The target is a bacterial FeS cluster biogenesis domain-containing protein.

Target sequence: MDLKTLKAVTKALAVEYEGETLHLHYRPGAFTPELEDSIASAGESEIKTMPFRVMLVTLIDSWDLYDKPASEGGKVLPIDVDTLSLVPSSLLIALSRAIAEDSQPDPPSETGSFGS

Starting binder sequence: SEKIRELKEKSKKRFKEKLKKAKNEKEAEKAFLKALKEALKGIKEIAKEEGVSEEEKPNFLISSFLSIMIRLFEALN

Predicted starting complex, target first:
């Protein structure tokens, strides 16, 4: 395993949220000792969403979440903990769940149609 | 893995018992954050015990930790 390989790998993911689709790319290989340290530090913050924010900031490479409609000159929001403090917790959960499902080594049970 | 499934249920059960003892929201949030730290440690131990390769380890940790974190967060709220 090498850092170049880890940095080169991104996966595209479409996340459904409240009837809309958010498109993102995330880095499956970003779960490194540095992220582990960041999660531990997030635990010391006493902010319950901070572990989600730290995970998502590290894993997400890019997304199409805008600060306002693109037709009104909107810009893609930066992927950082302050931006993630401004979004609903339900969006943090939706992003996290989608990444968790996409990362599973086994067939995901929440696809809903497997075997039936 | 089976051990991750067991850790998830154990973490949820233990966390719910601590929530019953929490006197306020601040104590509940502290218990949640502590439970996450313990869960990450447990996931790493399981990865070592099961011989998860270095190539598989990031995906194993991502899926396992996010899954447990979401579950515990749902129990918190």
């Amino acid at each position: 395993m090498d850092l170049k390989t880890l940095k080169a790998v991104t996966k595209a993911l479409a996340v459904e949220y409240e009837g809309e689709t958010l498109h993102l790319h995330y880095r499956p290989g970003a779960f490194t000792p540095e992220l582990e340290d960041s999660i531990a530090s997030a635990g010391e913050s006493e902010i319950k969403t901070m572990p989600f924010r730290v995970m998502l900031v590290t894993l997400i490479d890019s997304w199409d979440l805008y600060d306002k409609p693109a037709s009104e000159g909107g810009k893609v929001l930066p992927i950082d903990v302050d931006t993630l403090s401004l979004v609903p917790s339900s969006l943090l959960i939706a992003l996290s769940r989608a990444i968790a499902e996409d990362s599973q080594p086994d067939p995901p049970s929440e696809t809903g149609s497997f075997g039936s | 893995s089976e051990k991750i499934r067991e850790l998830k249920e154990k973490s949820k059960k233990r966390f719910k018992e601590k929530l019953k003892k929490a006197k306020n929201e601040k104590e509940a949030e502290k218990a949640f954050l502590k439970a996450l730290k313990e869960a990450l440690k447990g996931i790493k131990e399981i990865a070592k015990e099961e011989g998860v390769s270095e190539e598989e380890k990031p995906n194993f940790l991502i899926s396992s930790f996010l899954s447990i974190m979401i579950r515990l967060f749902e129990a918190l709220n």

Every structure and binding outcome below is a computed prediction, and none has been measured.

The first candidate puts tyrosine in place of both Glu25 and Met69 of the binder, and it ranks far lower than the starting design, our baseline. Position 25 only grazes the target's Lys48 with either side chain. Met69, in the binder's third helix, lies against the target's Pro51 and Phe52; tyrosine keeps those contacts and adds a hydrogen bond to the Lys48 backbone. A rigid ring may fit less comfortably than flexible methionine, but the contacts do not explain so large a drop.

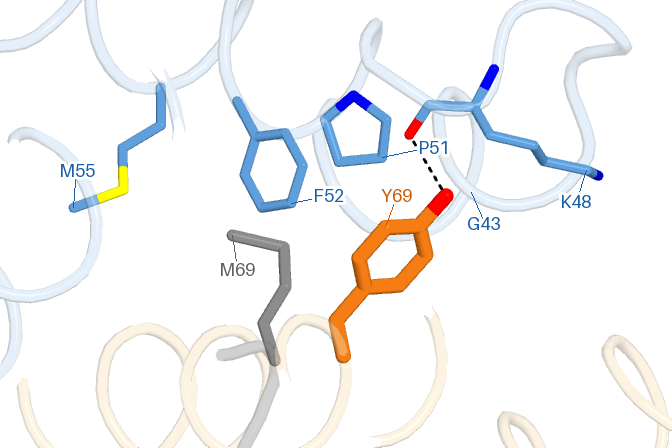
Tyrosine in place of Met69 near the target's Lys48, Pro51 and Phe52, with the old side chain gray, the new one orange and target residues blue. In every panel, a dashed line is a polar contact in that particular model; the text counts only contacts that most of the models share.

With tyrosine in place of the binder's Lys30 and leucine in place of Pro58, the predicted loss is large. Position 30 gives up a faint touch on the target's Glu46, while position 58, early in the third helix, shifts from the target's Gly29 to Pro28. The binder's Phe32 and Lys44 also lose their packing on the target's Lys48 and Glu36. Proline suits the start of a helix, so replacing it may disturb how the binder sits.

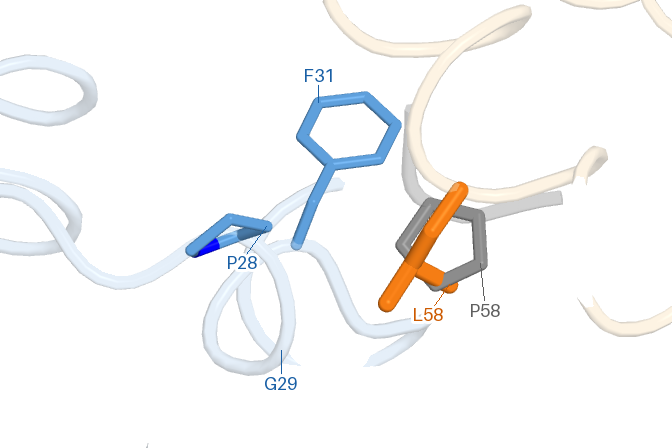
Leucine in place of Pro58, beside the target's Pro28, Gly29 and Phe31.

Glutamine in place of the binder's Glu55 and phenylalanine in place of Ile62 make binding much less likely, by the model, which finds no convincing arrangement of the complex. Glu55 is a loop residue that hardly reaches the target's Met1, whereas Ile62 nestles among the target's Pro28, Phe31, Leu59 and Ser103. Crowding by the larger ring is the more plausible cause.

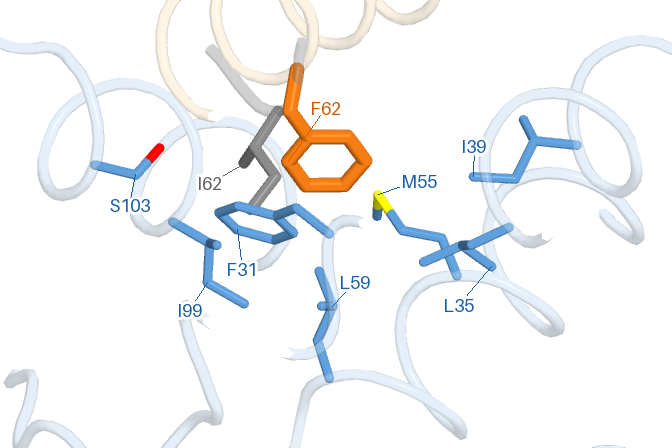
Phenylalanine in place of Ile62, with the target's Phe31, Met55, Leu59, Ile99 and Ser103.

Next come serine in place of the binder's Asn59 and alanine in place of Ile62, which leave the ranking essentially unchanged. Alanine retains only the target's Phe31 from the isoleucine's contacts. However, position 59, formerly a marginal contact, now hydrogen bonds to the backbone of the target's Pro28 and Ser103, and the binder's Ser63 bonds to the backbone of the target's Ala100. These polar contacts may offset the lost packing. The baseline stays as it is.

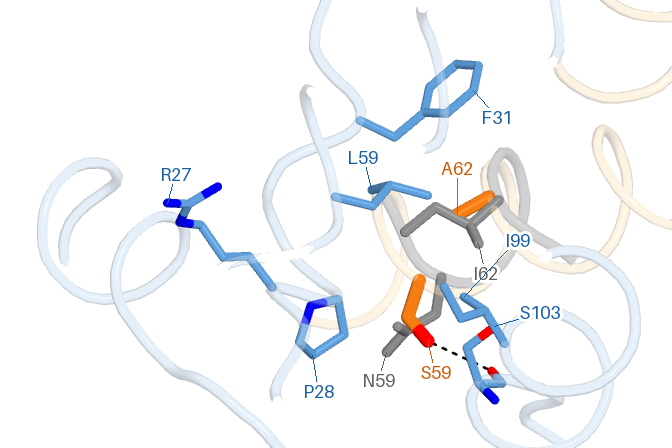
Alanine in place of Ile62 and serine in place of Asn59, near the target's Pro28, Phe31 and Ser103.

Asparagine in place of the binder's Leu33, together with leucine in place of Ile62, is predicted to weaken binding. Leu33, in the second helix, covers the target's Gly43, Glu46 and Pro51. Asparagine hydrogen bonds to the Gly43 backbone but lets go of the other residues. Since Leu62 keeps the isoleucine's partners and adds the target's Ile99, the lost coverage at position 33 is the likelier cost.

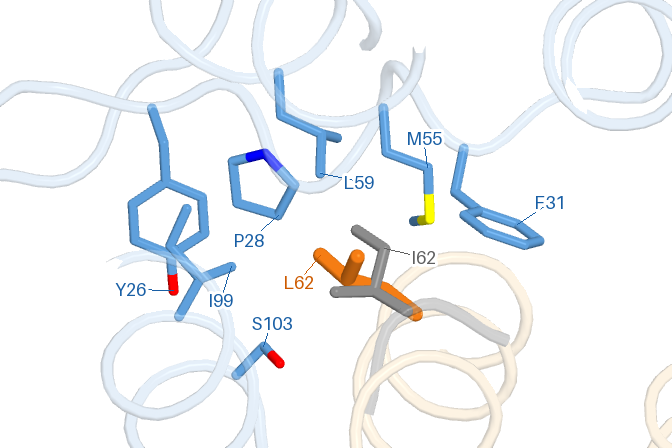
Leucine in place of Ile62, among the target's Pro28, Phe31, Leu59, Ile99 and Ser103.

A candidate with leucine in place of the binder's Lys30 and lysine in place of Leu40 ranks far lower, and no reliable complex emerges. Lys30 only skims the target's Glu46, but Leu40 rests on the target's Phe31 and Glu36. Although lysine might seem a good partner for that glutamate, putting a charge against the phenylalanine ring probably costs more in lost contact with water than it returns.

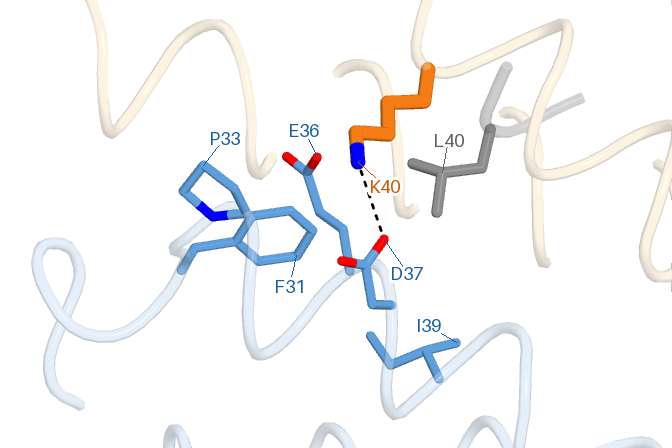
Lysine in place of Leu40, near the target's Phe31, Glu36 and Ile39.

Histidine in place of the binder's Leu33 and tyrosine in place of Leu61 bring no clear predicted gain or loss. Histidine loses the target's Glu46 but still covers Gly43 and Pro51, and tyrosine meets the target's Phe31 as leucine did. Both sites appear able to accept a ring that preserves the main packing. Neither mutation is carried forward.

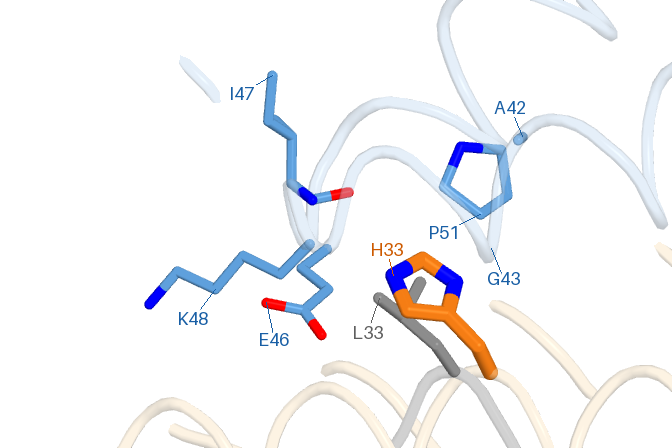
Histidine in place of Leu33, beside the target's Gly43, Glu46 and Pro51.

Methionine in place of the binder's Leu36 and leucine in place of Phe73 give a large predicted loss, with no dependable placement on the target. Leu36 packs against the target's Pro51. Phe73, late in the third helix, spans the target's Lys48, Thr49, Phe52, Ser89 and Ile93. Leucine is just as nonpolar but may be too small to fill that space, though the longer side chain at position 36 could also contribute.

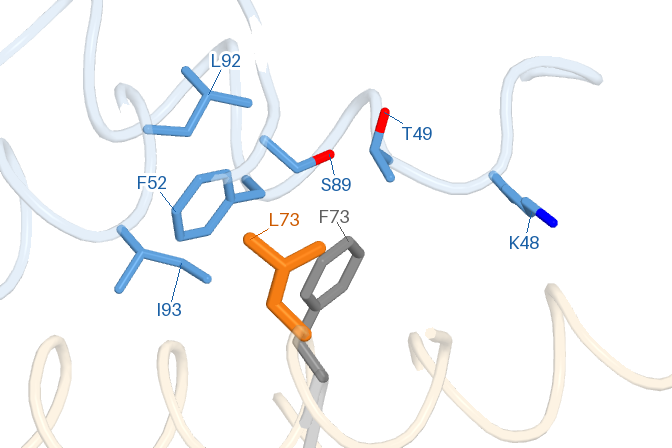
Leucine in place of Phe73, with the target's Lys48, Thr49, Phe52, Ser89 and Ile93.

With methionine in place of the binder's Leu61 and phenylalanine in place of Leu66, the design is more likely to bind, by the model. Position 61 stays on the target's Phe31. Phe66 keeps the leucine's contacts with the target's Met55, Ser96, Ile99 and Ala100, and reaches further to Leu56 and Leu59. This suggests a hydrophobic pocket that leucine left partly empty, although the two mutations are not tested separately. Both enter the baseline.

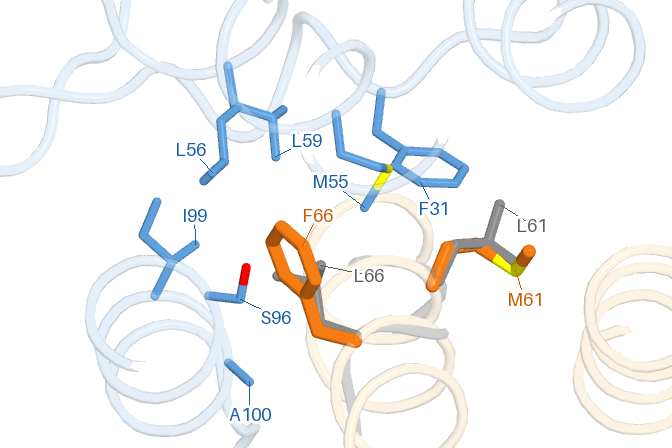
Phenylalanine in place of Leu66 and methionine in place of Leu61, with the target's Phe31, Met55, Leu56, Leu59 and Ile99.

Leucine in place of the binder's Met61 and tyrosine in place of Phe73 rank lower than this new baseline. Position 61 still touches the target's Phe31. Tyrosine holds on to the target's Lys48, Phe52 and Ile93 but loses Thr49 and Ser89. Its hydroxyl may prevent the ring from seating fully, and the return to leucine may carry a cost of its own.

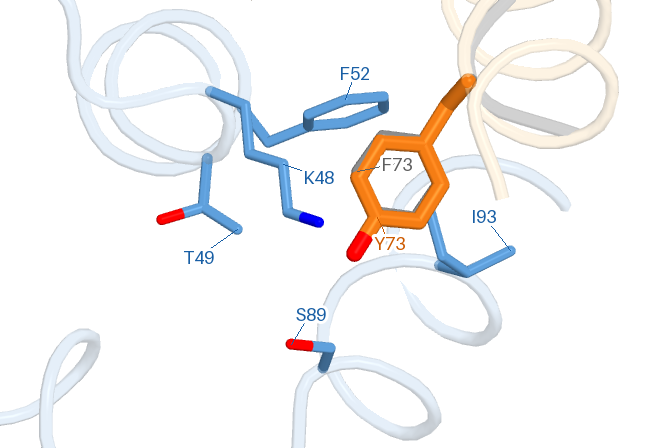
Tyrosine in place of Phe73, near the target's Lys48, Thr49, Phe52, Ser89 and Ile93.

The combination of glutamine in place of the binder's Met61 and alanine in place of Ser67 is predicted to weaken binding greatly. Glutamine still meets the target's Phe31, but offers a polar amide to a nonpolar ring, and position 67 loses its light touch on the target's Ala100. The binder's Leu40 and Pro58 also come away from the target's Glu36 and Pro28, suggesting that this end of the interface loosens.

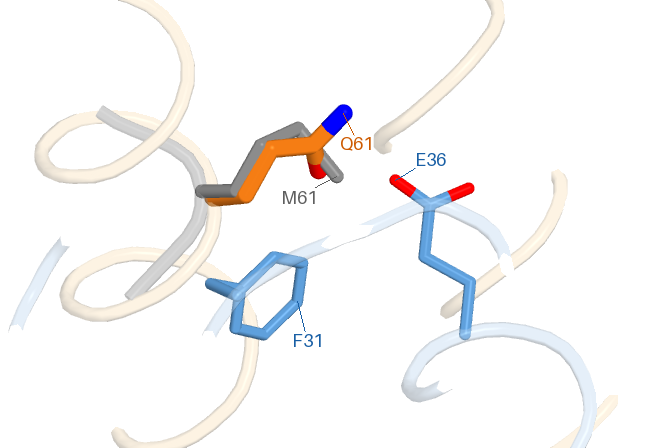
Glutamine in place of Met61, beside the target's Phe31 and Glu36.

Isoleucine in place of the binder's Phe73 and lysine in place of Leu76 rank far lower, leaving the model unsure where the binder sits. Both original residues pack against the target's Lys48. Isoleucine removes the broad ring, while lysine brings a positive charge toward another. Either could be damaging, though the result echoes the earlier candidate that lacked a ring at position 73.

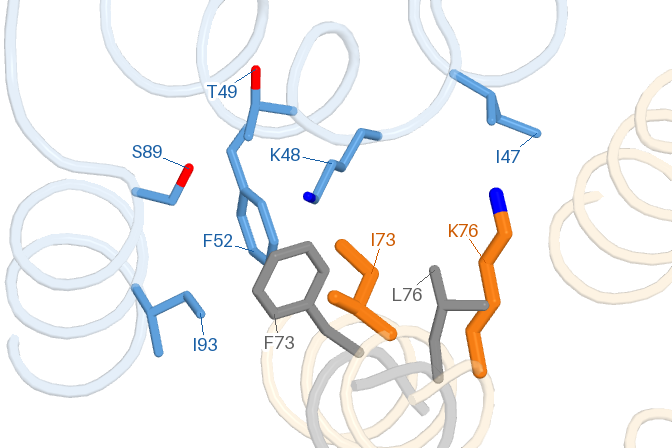
Isoleucine in place of Phe73 and lysine in place of Leu76, near the target's Lys48, Phe52 and Ile93.

For glutamate in place of the binder's Phe32 and tyrosine in place of Leu33, the predicted loss is large. Glutamate does not pair with the target's Lys48, where Phe32 lay, but moves to Gly43. Tyrosine leaves the leucine's site for the target's Ala40, Ser41 and Glu44. In this shifted pose, the binder's Glu29 approaches the like-charged Glu46 of the target, and the salt bridge from the binder's Glu74 to the target's Arg97 breaks. The original pair apparently helps keep the second helix in register.

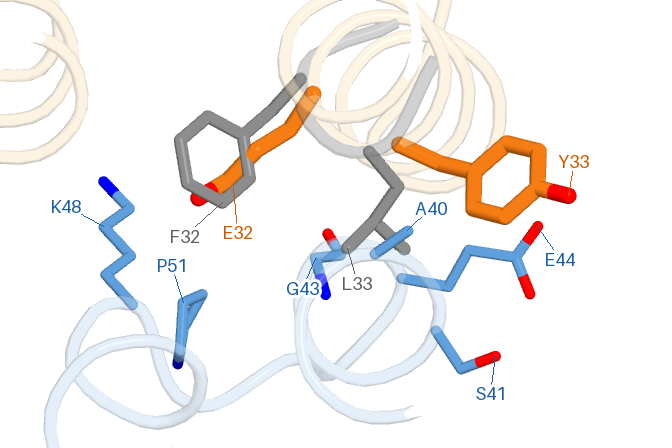
Tyrosine in place of Leu33 and glutamate in place of Phe32, with the old binder laid onto the new pose near the target's Ala40, Gly43, Glu44 and Lys48.

Phenylalanine in place of both Glu25 and Leu36 makes the binder far less likely to bind, by the model. Position 25 remains at the fringe of the target's Lys48. Phe36 adds the target's Ile39 and Gly43 to the existing Pro51 contact, but the binder's Glu29, Leu33 and Leu40 lose the target's Lys48, Pro51 and Glu36, respectively. The ring may act as a wedge, gaining contacts at its neighbors' expense.

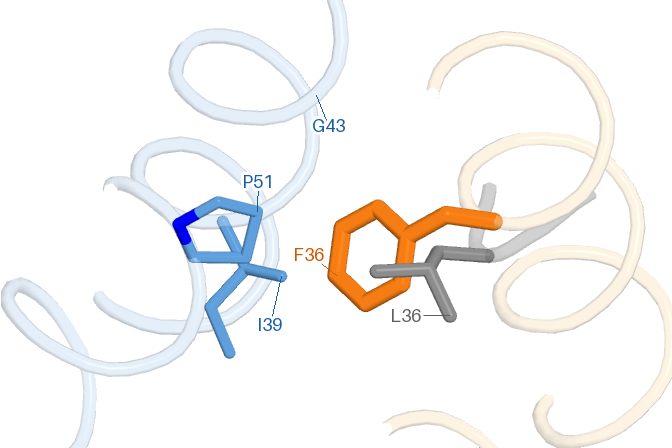
Phenylalanine in place of Leu36, against the target's Ile39, Gly43 and Pro51.

Asparagine in place of the binder's Ser63 and aspartate in place of Asn77 are predicted to weaken binding. Ser63 lies against the target's Ser103 and Gln104; asparagine keeps Gln104 and forms hydrogen bonds with Ala100 and Ser103. At the binder's C-terminus, however, aspartate loses the hydrogen bond to the target's Lys48 despite its complementary charge. The binder's Pro58 also slips from the target's Pro28 to Gly29, perhaps displaced by the larger residue at position 63.

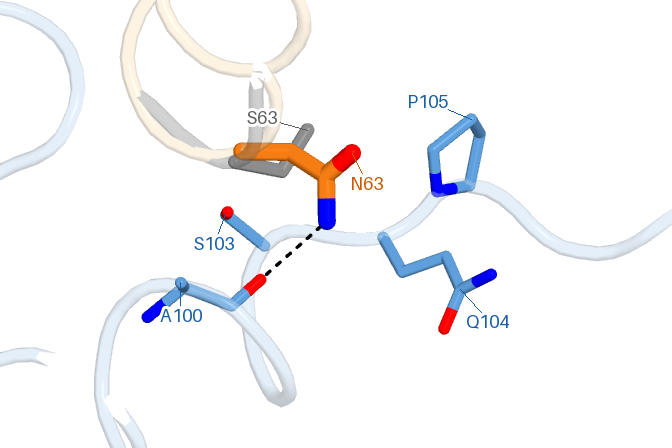
Asparagine in place of Ser63, near the target's Ala100, Ser103 and Gln104.

Pairing isoleucine in place of the binder's Leu33 with asparagine in place of Ser63 ranks far lower. Isoleucine keeps the target's Gly43 and Pro51 but loses Glu46. Histidine lost that contact too, in a candidate that held its rank, so this alone is a poor explanation. Asn63 again makes its hydrogen bonds, now without packing on the target's Gln104, and the binder's Pro58 again leaves the target's Pro28. The repetition casts suspicion on asparagine without isolating it.

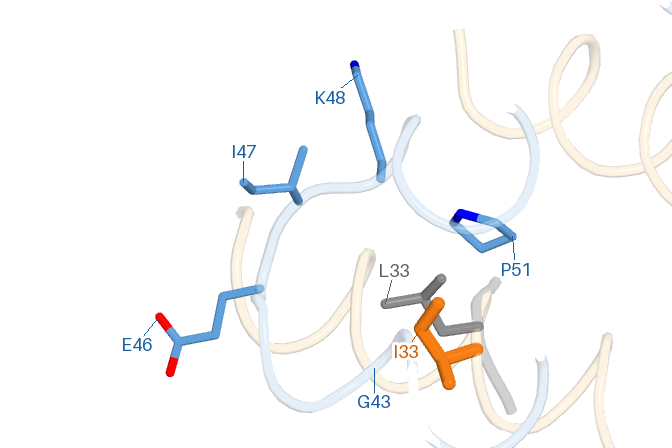
Isoleucine in place of Leu33, beside the target's Gly43, Glu46 and Pro51.

Valine in place of both Leu36 and Lys37 of the binder yields a predicted gain. Val36 keeps the target's Pro51, and Val37 brushes the target's Ile39, Ala40 and Gly43, where lysine had no lasting contact. The binder's Lys30 and Leu33 gain packing on the target's Glu46 and Lys48, although Met69 loses the target's Met55 and Asn77 loses its hydrogen bond. Shorter side chains may let the second helix settle closer, which would fit the losses seen with methionine and phenylalanine at position 36. Both mutations join the baseline.

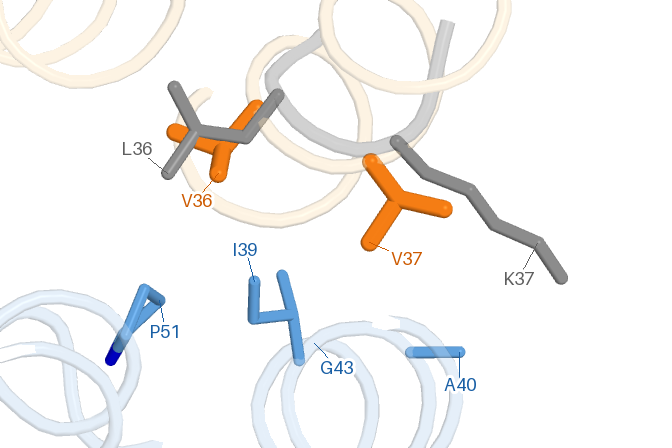
Valine in place of Leu36 and Lys37, near the target's Ile39, Ala40, Gly43 and Pro51.

The best design therefore carries Val36, Val37, Met61 and Phe66. It ranks far higher than the starting binder, and its interface is predicted with confidence.

Final binder sequence: SEKIRELKEKSKKRFKEKLKKAKNEKEAEKAFLKAVVEALKGIKEIAKEEGVSEEEKPNFMISSFFSIMIRLFEALN

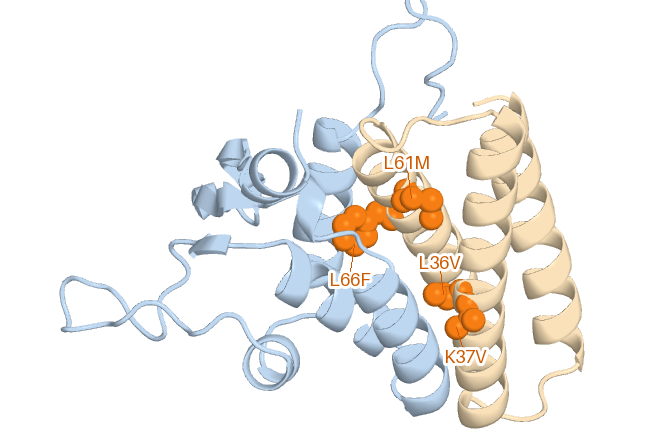
The whole final complex, with the target pale blue, the binder pale orange and side chains that differ from the start as orange spheres.

For this target, the predictions favor a hydrophobic face on the binder's third helix, bearing in mind that every mutation was tested with a partner. Phenylalanine suits position 66, in the pocket lined by the target's Met55, Leu56, Leu59 and Ile99, and position 73, against the target's Lys48, Phe52 and Ile93. Around them, the favored binder residues are isoleucine at 62 and methionine at 61 on the target's Phe31, flexible methionine at 69 on Pro51 and Phe52, and small serine at 63 beside Ser103.

On the second helix, the predictions favor compact valines at 36 and 37, with Phe32, Leu33 and Leu40 supplying nonpolar packing. Complementary charges line the rim, where the binder's Glu29, Lys30, Lys44 and Glu74 form salt bridges with the target's Lys48, Glu46, Glu36 and Arg97, respectively. The model's rankings argue against bulk at binder positions 36 and 62, losing the ring at 73, a polar side chain at 61, and charges at 32, 40 or 76. They also give little reason to trade established packing for an extra hydrogen bond.